Q: The target is the bacterial cold shock-like protein CspA: MLNGTVKWFNDAKGFGFIQPDDGGPDAFAHFSAITMEGFKSLKEGARVSFELTDGPKGPMAINIQSEQGGAQEAKPEVS

The starting minibinder is: SNESEEEARKREILLEYYAEIAQRIHREAKEPEDVERVKRRVRRAYRREVEDPEIARELDEFLEDMAESNAERLEEERRRQ

Folding the sequences together gives this model.
Amino acid sequence: MLNGTVKWFNDAKGFGFIQPDDGGPDAFAHFSAITMEGFKSLKEGARVSFELTDGPKGPMAINIQSEQGGAQEAKPEVS
Amino acid sequence: SNESEEEARKREILLEYYAEIAQRIHREAKEPEDVERVKRRVRRAYRREVEDPEIARELDEFLEDMAESNAERLEEERRRQ
């Protein structure tokens, strides 16, 4: 189980990248790998937990879940 | 095999290539203007392996979408530096 921060995620297309806390390479995230919460979308800067698979064409994030204890109900700030 | 097995196999192939395509563009494009060059290189690579025209078409569409998203991400990173 890894923790990380969503680097970017394209809601319309359903993909993006997560930056792991441990300094590993950014992990590809596809919306089909989000396993909780009804809305399968990630926001830039969101805190997530996830696992890495070691696939033949590279690692992919799976079992992606929000780690935020307090959900951000308001629209997140865009830098 | 029936059609649902073939569809599941195609989905597995697509997801594997999606991961490779995404990671190559994400890793190799350092500036927004690199994205077109990296996109062509990545497309050539999977086009050598993929014979199914339906899969190739879906990979082309994903590649275009990933390239657009990556270029925007690179522009945002530049503004943050």
């Amino acid at each position: 189980m890894l923790n990380g921060t969503v680097k970017w995620f394209n809601d319309a297309k359903g993909f993006g990248f997560i930056q792991p806390d441990d300094g590993g390479p950014d992990a590809f995230a596809h919306f089909s790998a989000i396993t909780m919460e009804g809305f399968k979308s990630l926001k830039e800067g969101a805190r997530v937990s996830f696992e890495l698979t070691d696939g033949p064409k590279g690692p992919m994030a799976i079992n992606i879940q929000s780690e935020q204890g307090g959900a951000q109900e308001a629209k997140p700030e865009v830098s | 095999s029936n059609e649902s097995e073939e569809e599941a196999r195609k989905r597995e192939i697509l997801l594997e290539y999606y991961a490779e395509i995404a990671q190559r563009i994400h890793r190799e494009a350092k500036e927004p203007e690199d994205v077109e060059r990296v996109k062509r290189r990545v497309r050539r690579a999977y086009r050598r392996e993929v014979e199914d025209p339906e899969i190739a078409r879906e990979l082309d569409e994903f590649l275009e979408d990933m390239a657009e998203s990556n270029a925007e991400r690179l522009e945002e990173e530049r503004r943050r530096q």

A: All structures and binding effects here are computed predictions, untested by experiment.

Q: What does Gln23Tyr + Glu68Pro + Glu76Arg do to the binder?

A: Binder Gln23 hydrogen-bonds to the backbone of target Pro59, Glu68 has no stable partner, and Glu76 lies near target Glu44. The variant is predicted to be very harmful, with no reliable bound arrangement. Proline may disrupt helix 3, though its effect cannot be separated from the others.

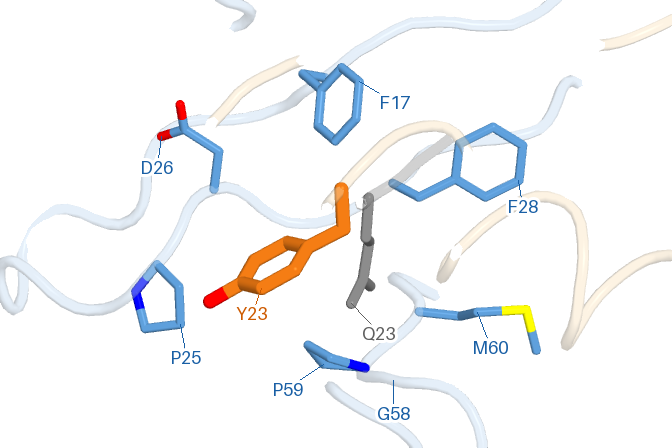
Gln23Tyr near target Phe17, Phe28 and Pro59, with the old side chain gray, the new one orange and target residues blue. Each close-up shows one of several predicted models, with close polar atoms joined by dashes; a bond that most other predictions lack is treated as absent in the text.

Q: What about Glu16Phe + Ser69Leu?

A: In helix 1, Glu16 touches target Pro56 and Lys57. In helix 3, Ser69 touches target Trp8 and hydrogen-bonds to target Asn10. This pair is predicted to be strongly harmful. Phe16 keeps the same partners, but Leu69 meets target Asn10 and Phe15, giving up Trp8 and the hydrogen bond. Position 69 may need a polar group.

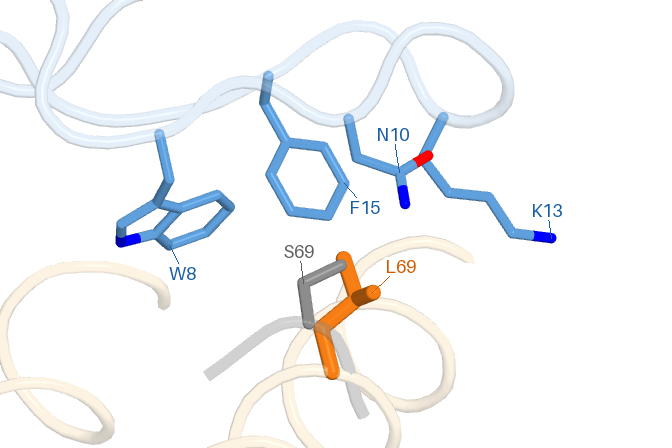
Ser69Leu beside target Trp8, Asn10, Lys13 and Phe15.

Q: And Ala19Ile + Glu49Asp?

A: Ala19 rests against target Met60, while Glu49 in helix 2 forms a salt bridge with target Lys57. The predicted effect is harmful. Ile19 additionally reaches target Phe28, Lys57 and Gly58, but the shorter Asp49 loses the bridge, and binder Glu16 and Tyr17 also leave that lysine. The extra bulk may displace the target loop.

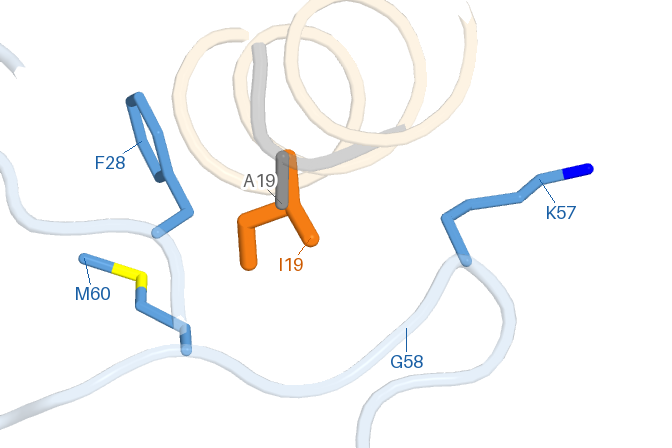
Ala19Ile among target Phe28, Lys57, Gly58 and Met60.

Q: How does Glu16Asp + Ser69Phe fare?

A: The parent, still the starting design, has Glu16 on target Pro56 and Lys57, and Ser69 on target Trp8 and Asn10. Replacing them is predicted to be harmful. Asp16 retains only target Lys57, and Phe69 only target Trp8. Again, the missing hydrogen bond is a plausible cost.

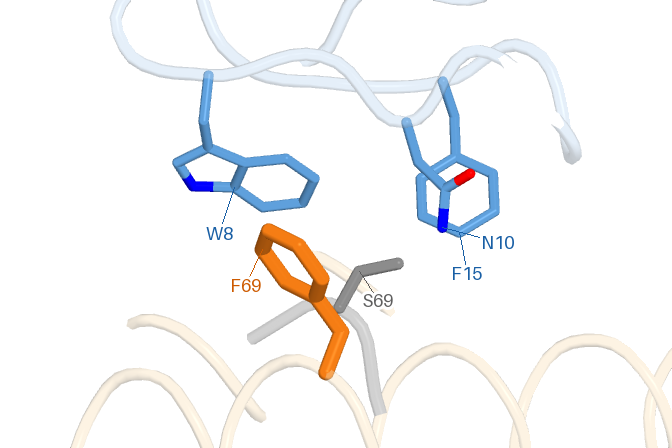
Ser69Phe with target Trp8, Asn10 and Phe15.

Q: What happens with Tyr17Gln + Asp65Ser?

A: Tyr17 leans on target Lys57; Asp65 touches target Phe15 and pairs with the charge of target Lys13. The variant is predicted to be harmful. Gln17 loses contact, and neutral Ser65 keeps its neighbors without the salt bridge. Either loss could account for this.

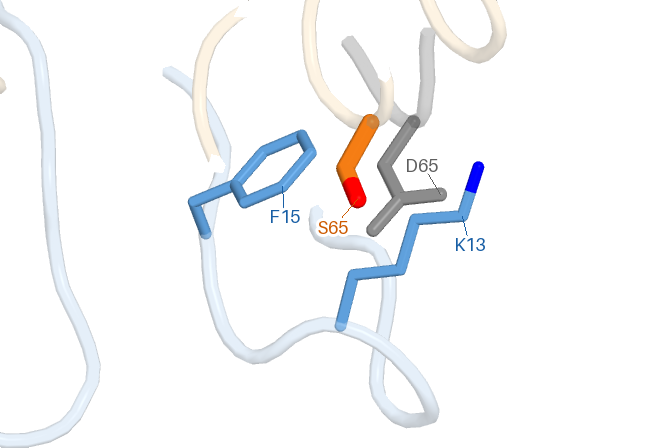
Asp65Ser next to target Lys13 and Phe15.

Q: What about His26Glu + Asp65Trp?

A: His26 touches target Phe17 and hydrogen-bonds to target Asp26, while Asp65 bridges to target Lys13. Together the mutations are predicted to be very harmful, and no convincing complex emerges. Glutamate would face another negative charge and tryptophan cannot form a salt bridge, so both are suspects.

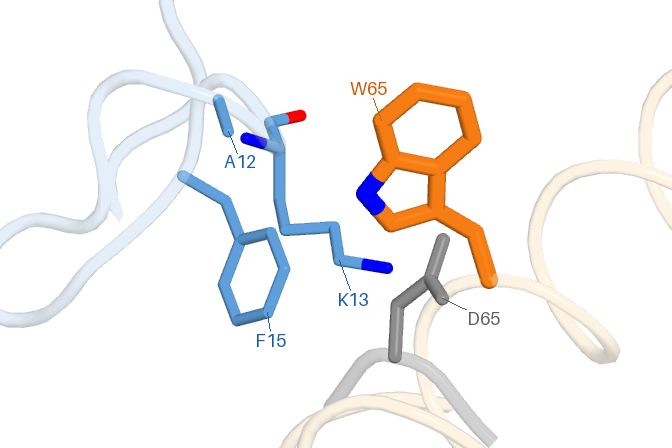
Asp65Trp near target Ala12, Lys13 and Phe15.

Q: And Glu16Val + Phe62Ile?

A: Glu16 contacts target Pro56 and Lys57, and Phe62 in helix 3 lies against target Phe15 and Phe28. The prediction is strongly harmful, leaving the binder's placement uncertain. Isoleucine may cover those rings poorly, and both new residues branch near the backbone, which helices tend to disfavor.

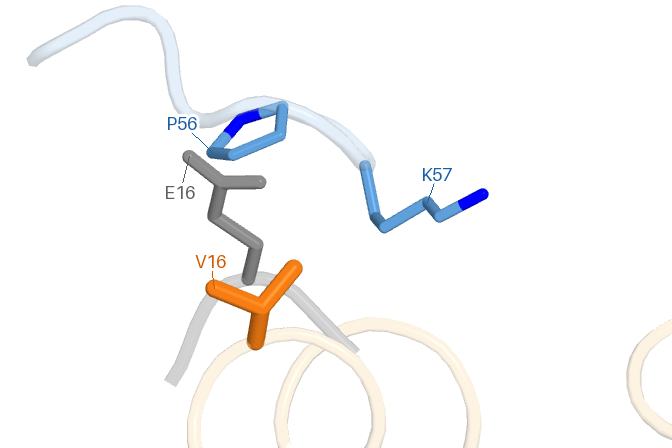
Glu16Val beside target Pro56 and Lys57.

Q: What comes of Glu16His + His26Leu + Asp65Glu?

A: Glu16 sits by target Pro56 and Lys57, His26 bonds to target Asp26, and Asp65 pairs with target Lys13. This combination is predicted to be highly harmful. With no dependable complex, the cause is unclear, although leucine could not keep the histidine's hydrogen bond.

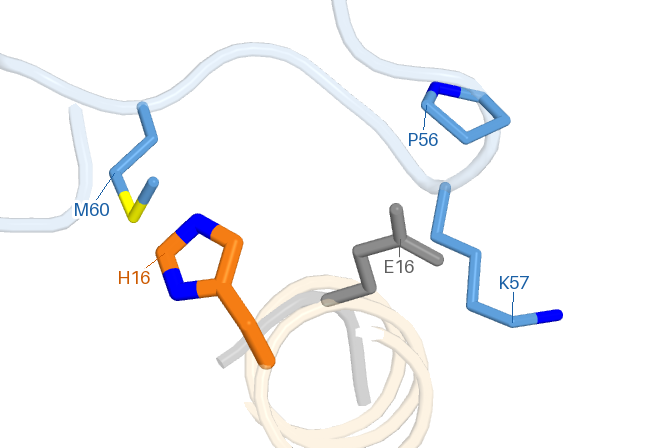
Glu16His, with the variant overlaid on the parent's pose, near target Pro56, Lys57 and Met60.

Q: How about Glu20Asp + Arg80Lys?

A: Glu20 forms a salt bridge with target Lys57, as Arg80 does with target Glu44. The variant is predicted to be harmless, about level with the parent, which is kept. Asp20 still touches the lysine without bridging, and Lys80 has no lasting contact. Those charge pairs seem dispensable, perhaps because water competes for them.

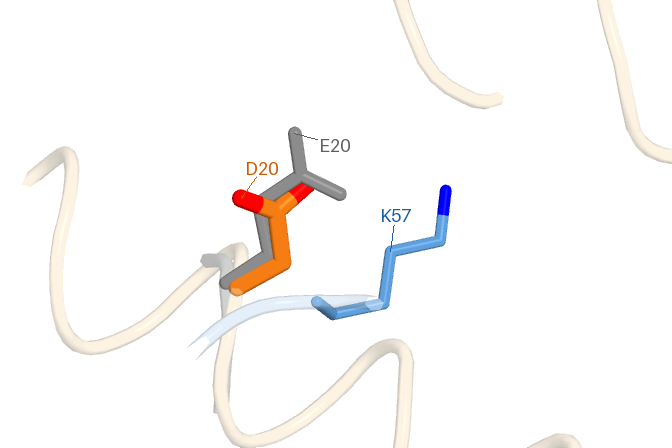
Glu20Asp alongside target Lys57.

Q: What does Glu16Tyr + Tyr18Ile do?

A: Glu16 meets target Pro56 and Lys57, while Tyr18 spans target Phe28 and His30. These mutations are predicted to be harmful. Tyr16 keeps the same partners, but Ile18 loses target His30, and binder Met66 leaves target Phe28. Thinner coverage of the target's aromatic surface may be responsible.

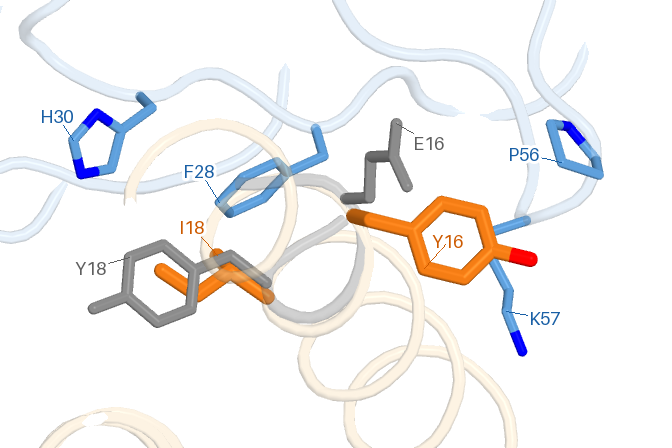
Glu16Tyr + Tyr18Ile with target Phe28, His30, Pro56 and Lys57.

Q: And Phe62Ile + Asp65Asn + Glu77Lys?

A: Phe62 covers target Phe15 and Phe28; Asp65 and Glu77 form salt bridges with target Lys13 and Lys7, respectively. A very harmful effect is predicted, and the binder finds no well-defined position. Removing a ring and the negative charges together offers several possible causes, none isolated.

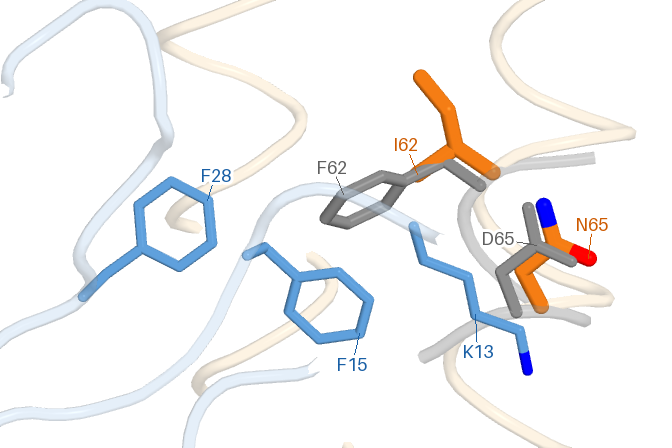
Phe62Ile + Asp65Asn near target Lys13, Phe15 and Phe28.

Q: What about Gln23His + Met66Phe?

A: Gln23 bonds to the backbone of target Pro59, and Met66 lies across target Trp8, Phe15, Phe17 and Phe28. The pair is predicted to be helpful and becomes the parent. His23 preserves the hydrogen bond and adds target Phe17 and Gly58, while Phe66 keeps the methionine's partners except target Phe28. Rigid rings may suit this aromatic face, though either mutation could supply the gain.

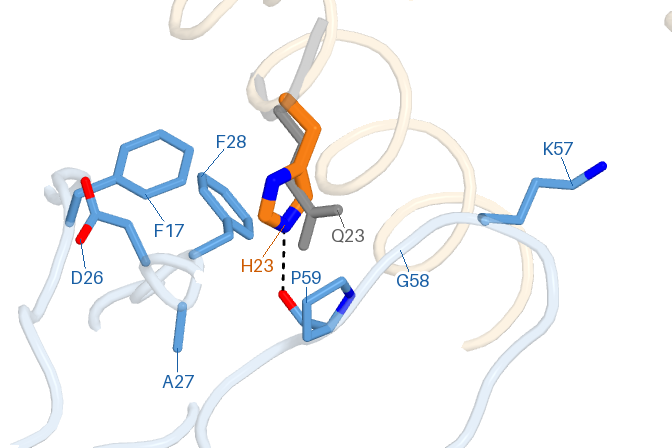
Gln23His among target Phe17, Phe28, Gly58 and Pro59.

Q: How does Ala22Ile + Arg73Ile compare with this parent?

A: Ala22 sits against target Phe17 and Phe28, and Arg73 against target Trp8. The variant is predicted to be severely harmful, with no trustworthy bound structure. Since alanine already reaches those rings, isoleucine may crowd them, but losing the arginine could also matter.

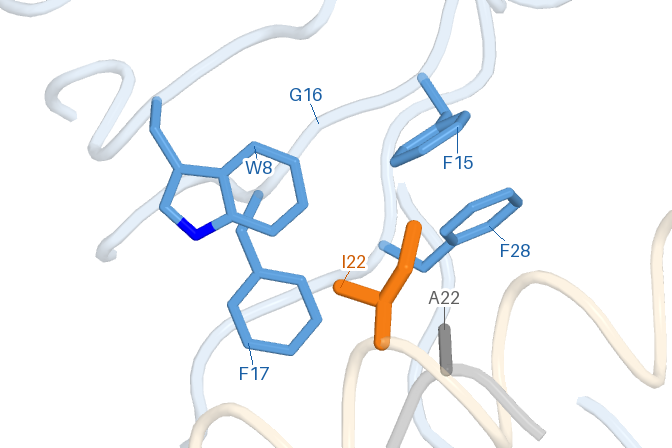
Ala22Ile near target Trp8, Phe15, Phe17 and Phe28.

Q: What happens with Glu16Gln + His23Val?

A: Glu16 now touches just target Lys57, and His23 contacts target Phe17, Gly58 and Pro59. The change is predicted to be harmless but no advance, so the parent stays. Gln16 holds its contact; Val23 keeps target Phe17 and Pro59 without the backbone hydrogen bond. Packing may therefore matter more here than that bond.

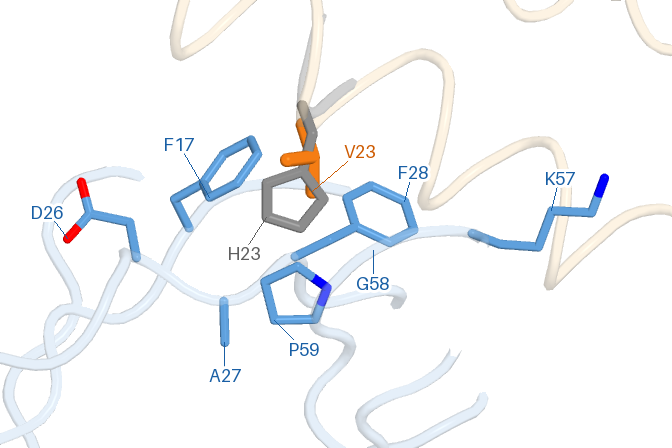
His23Val beside target Phe17, Gly58 and Pro59.

Q: And Ala19Arg + Ala22Gly + Phe62Tyr?

A: Ala19 only grazes target Phe28, Lys57, Gly58 and Met60. Ala22 meets target Phe17 and Phe28, and Phe62 meets target Phe15 and Phe28. This variant is predicted to be very harmful. Arg19 gains hydrogen bonds to target Thr53 and the Gly58 backbone, and Tyr62 keeps its partners, but Gly22 nearly loses contact. Glycine may leave a gap and loosen helix 1, and arginine may be costly to bury.

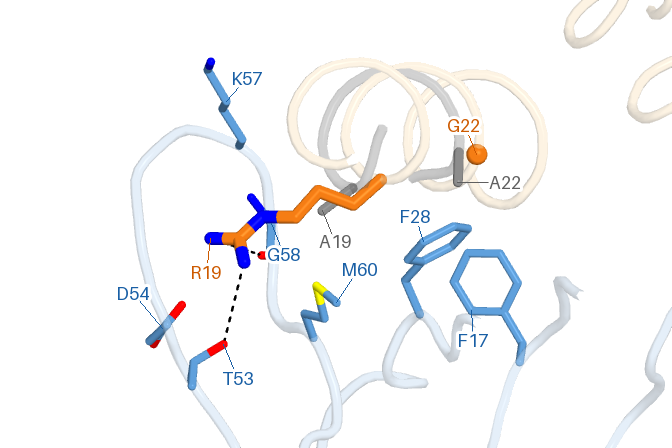
Ala19Arg + Ala22Gly with target Phe17, Phe28, Thr53, Gly58 and Met60.

Q: What does His26Arg + Ser69Glu do?

A: His26 touches target Phe17 and hydrogen-bonds to target Asp26; Ser69 touches target Trp8 and Phe15 and hydrogen-bonds to target Asn10. The mutations are predicted to be helpful together, and both carry forward. Arg26 forms a salt bridge with target Asp26, despite lying near target Lys7. Glu69 keeps the serine's contacts and takes over the bridge to target Lys13 from binder Asp65, which now meets that lysine through a backbone hydrogen bond. Better charge matching is the likely benefit.

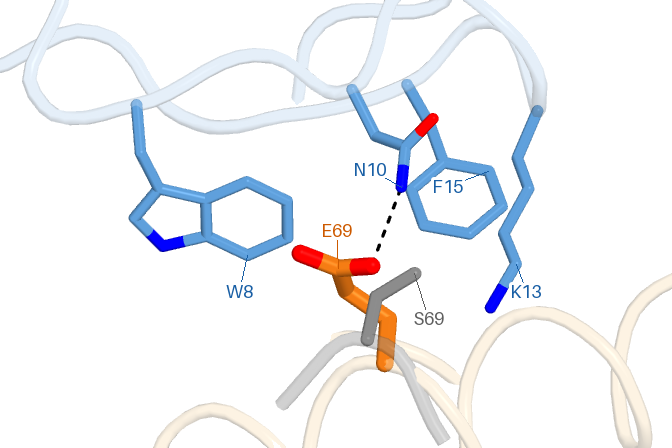
Ser69Glu among target Trp8, Asn10, Lys13 and Phe15.

Q: How about Leu14Ala + Asn70Met + Glu77Lys?

A: None of these positions consistently touches the target in the current parent. The variant is predicted to be helpful and is adopted. Met70 reaches target Trp8, while Ala14 and Lys77 remain without stable partners. Covering more of the tryptophan is a plausible reason, though indirect effects of the other mutations are possible.

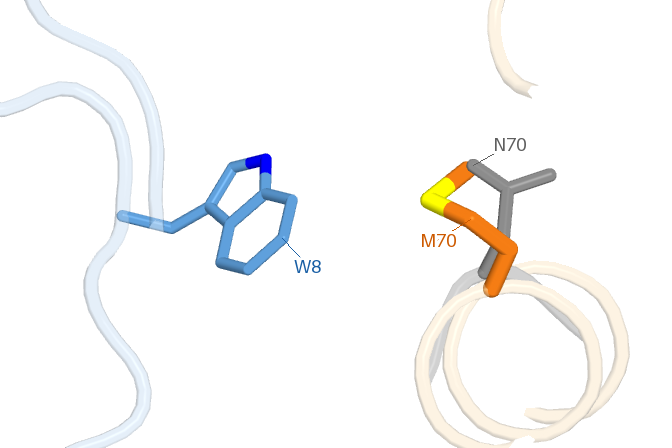
Asn70Met next to target Trp8.

Q: Which design is best overall?

A: The one carrying Leu14Ala + Gln23His + His26Arg + Met66Phe + Ser69Glu + Asn70Met + Glu77Lys. It is predicted to be far better than the start, with a confidently modeled interface.

Its sequence is: SNESEEEARKREIALEYYAEIAHRIRREAKEPEDVERVKRRVRRAYRREVEDPEIARELDEFLEDFAEEMAERLEEKRRRQ

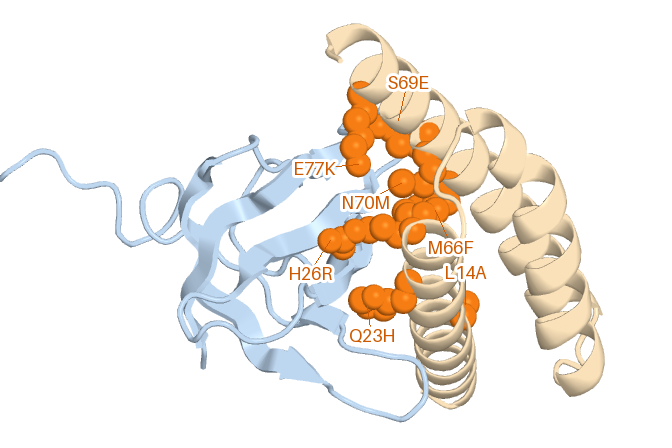
The final complex, with the target pale blue, the binder pale orange and side chains that differ from the start as orange spheres.

Q: What does this target want from a binder?

A: The predictions favor helices 1 and 3 closely covering the aromatic residues on the target's strands: Trp8, Phe15, Phe17, Phe28 and His30. On the binder, that means rings at 18, 62 and 66, small alanines at 19 and 22, histidine or valine at 23, and methionine at 70. Around this patch they favor matched charges, with Arg26 facing target Asp26, and Asp65 and Glu69 beside target Lys13, the glutamate also bonding to target Asn10. Salt bridges from binder positions 20 and 80 appear optional.

Because the mutations come in groups, each preference is an inference. With that limit, the predictions argue against bulk at 19 or 22, glycine or proline within the contacting helices, isoleucine in place of the rings at 18 or 62, replacing Asp65, an acid at 26, and hydrophobic side chains at 26 or 69.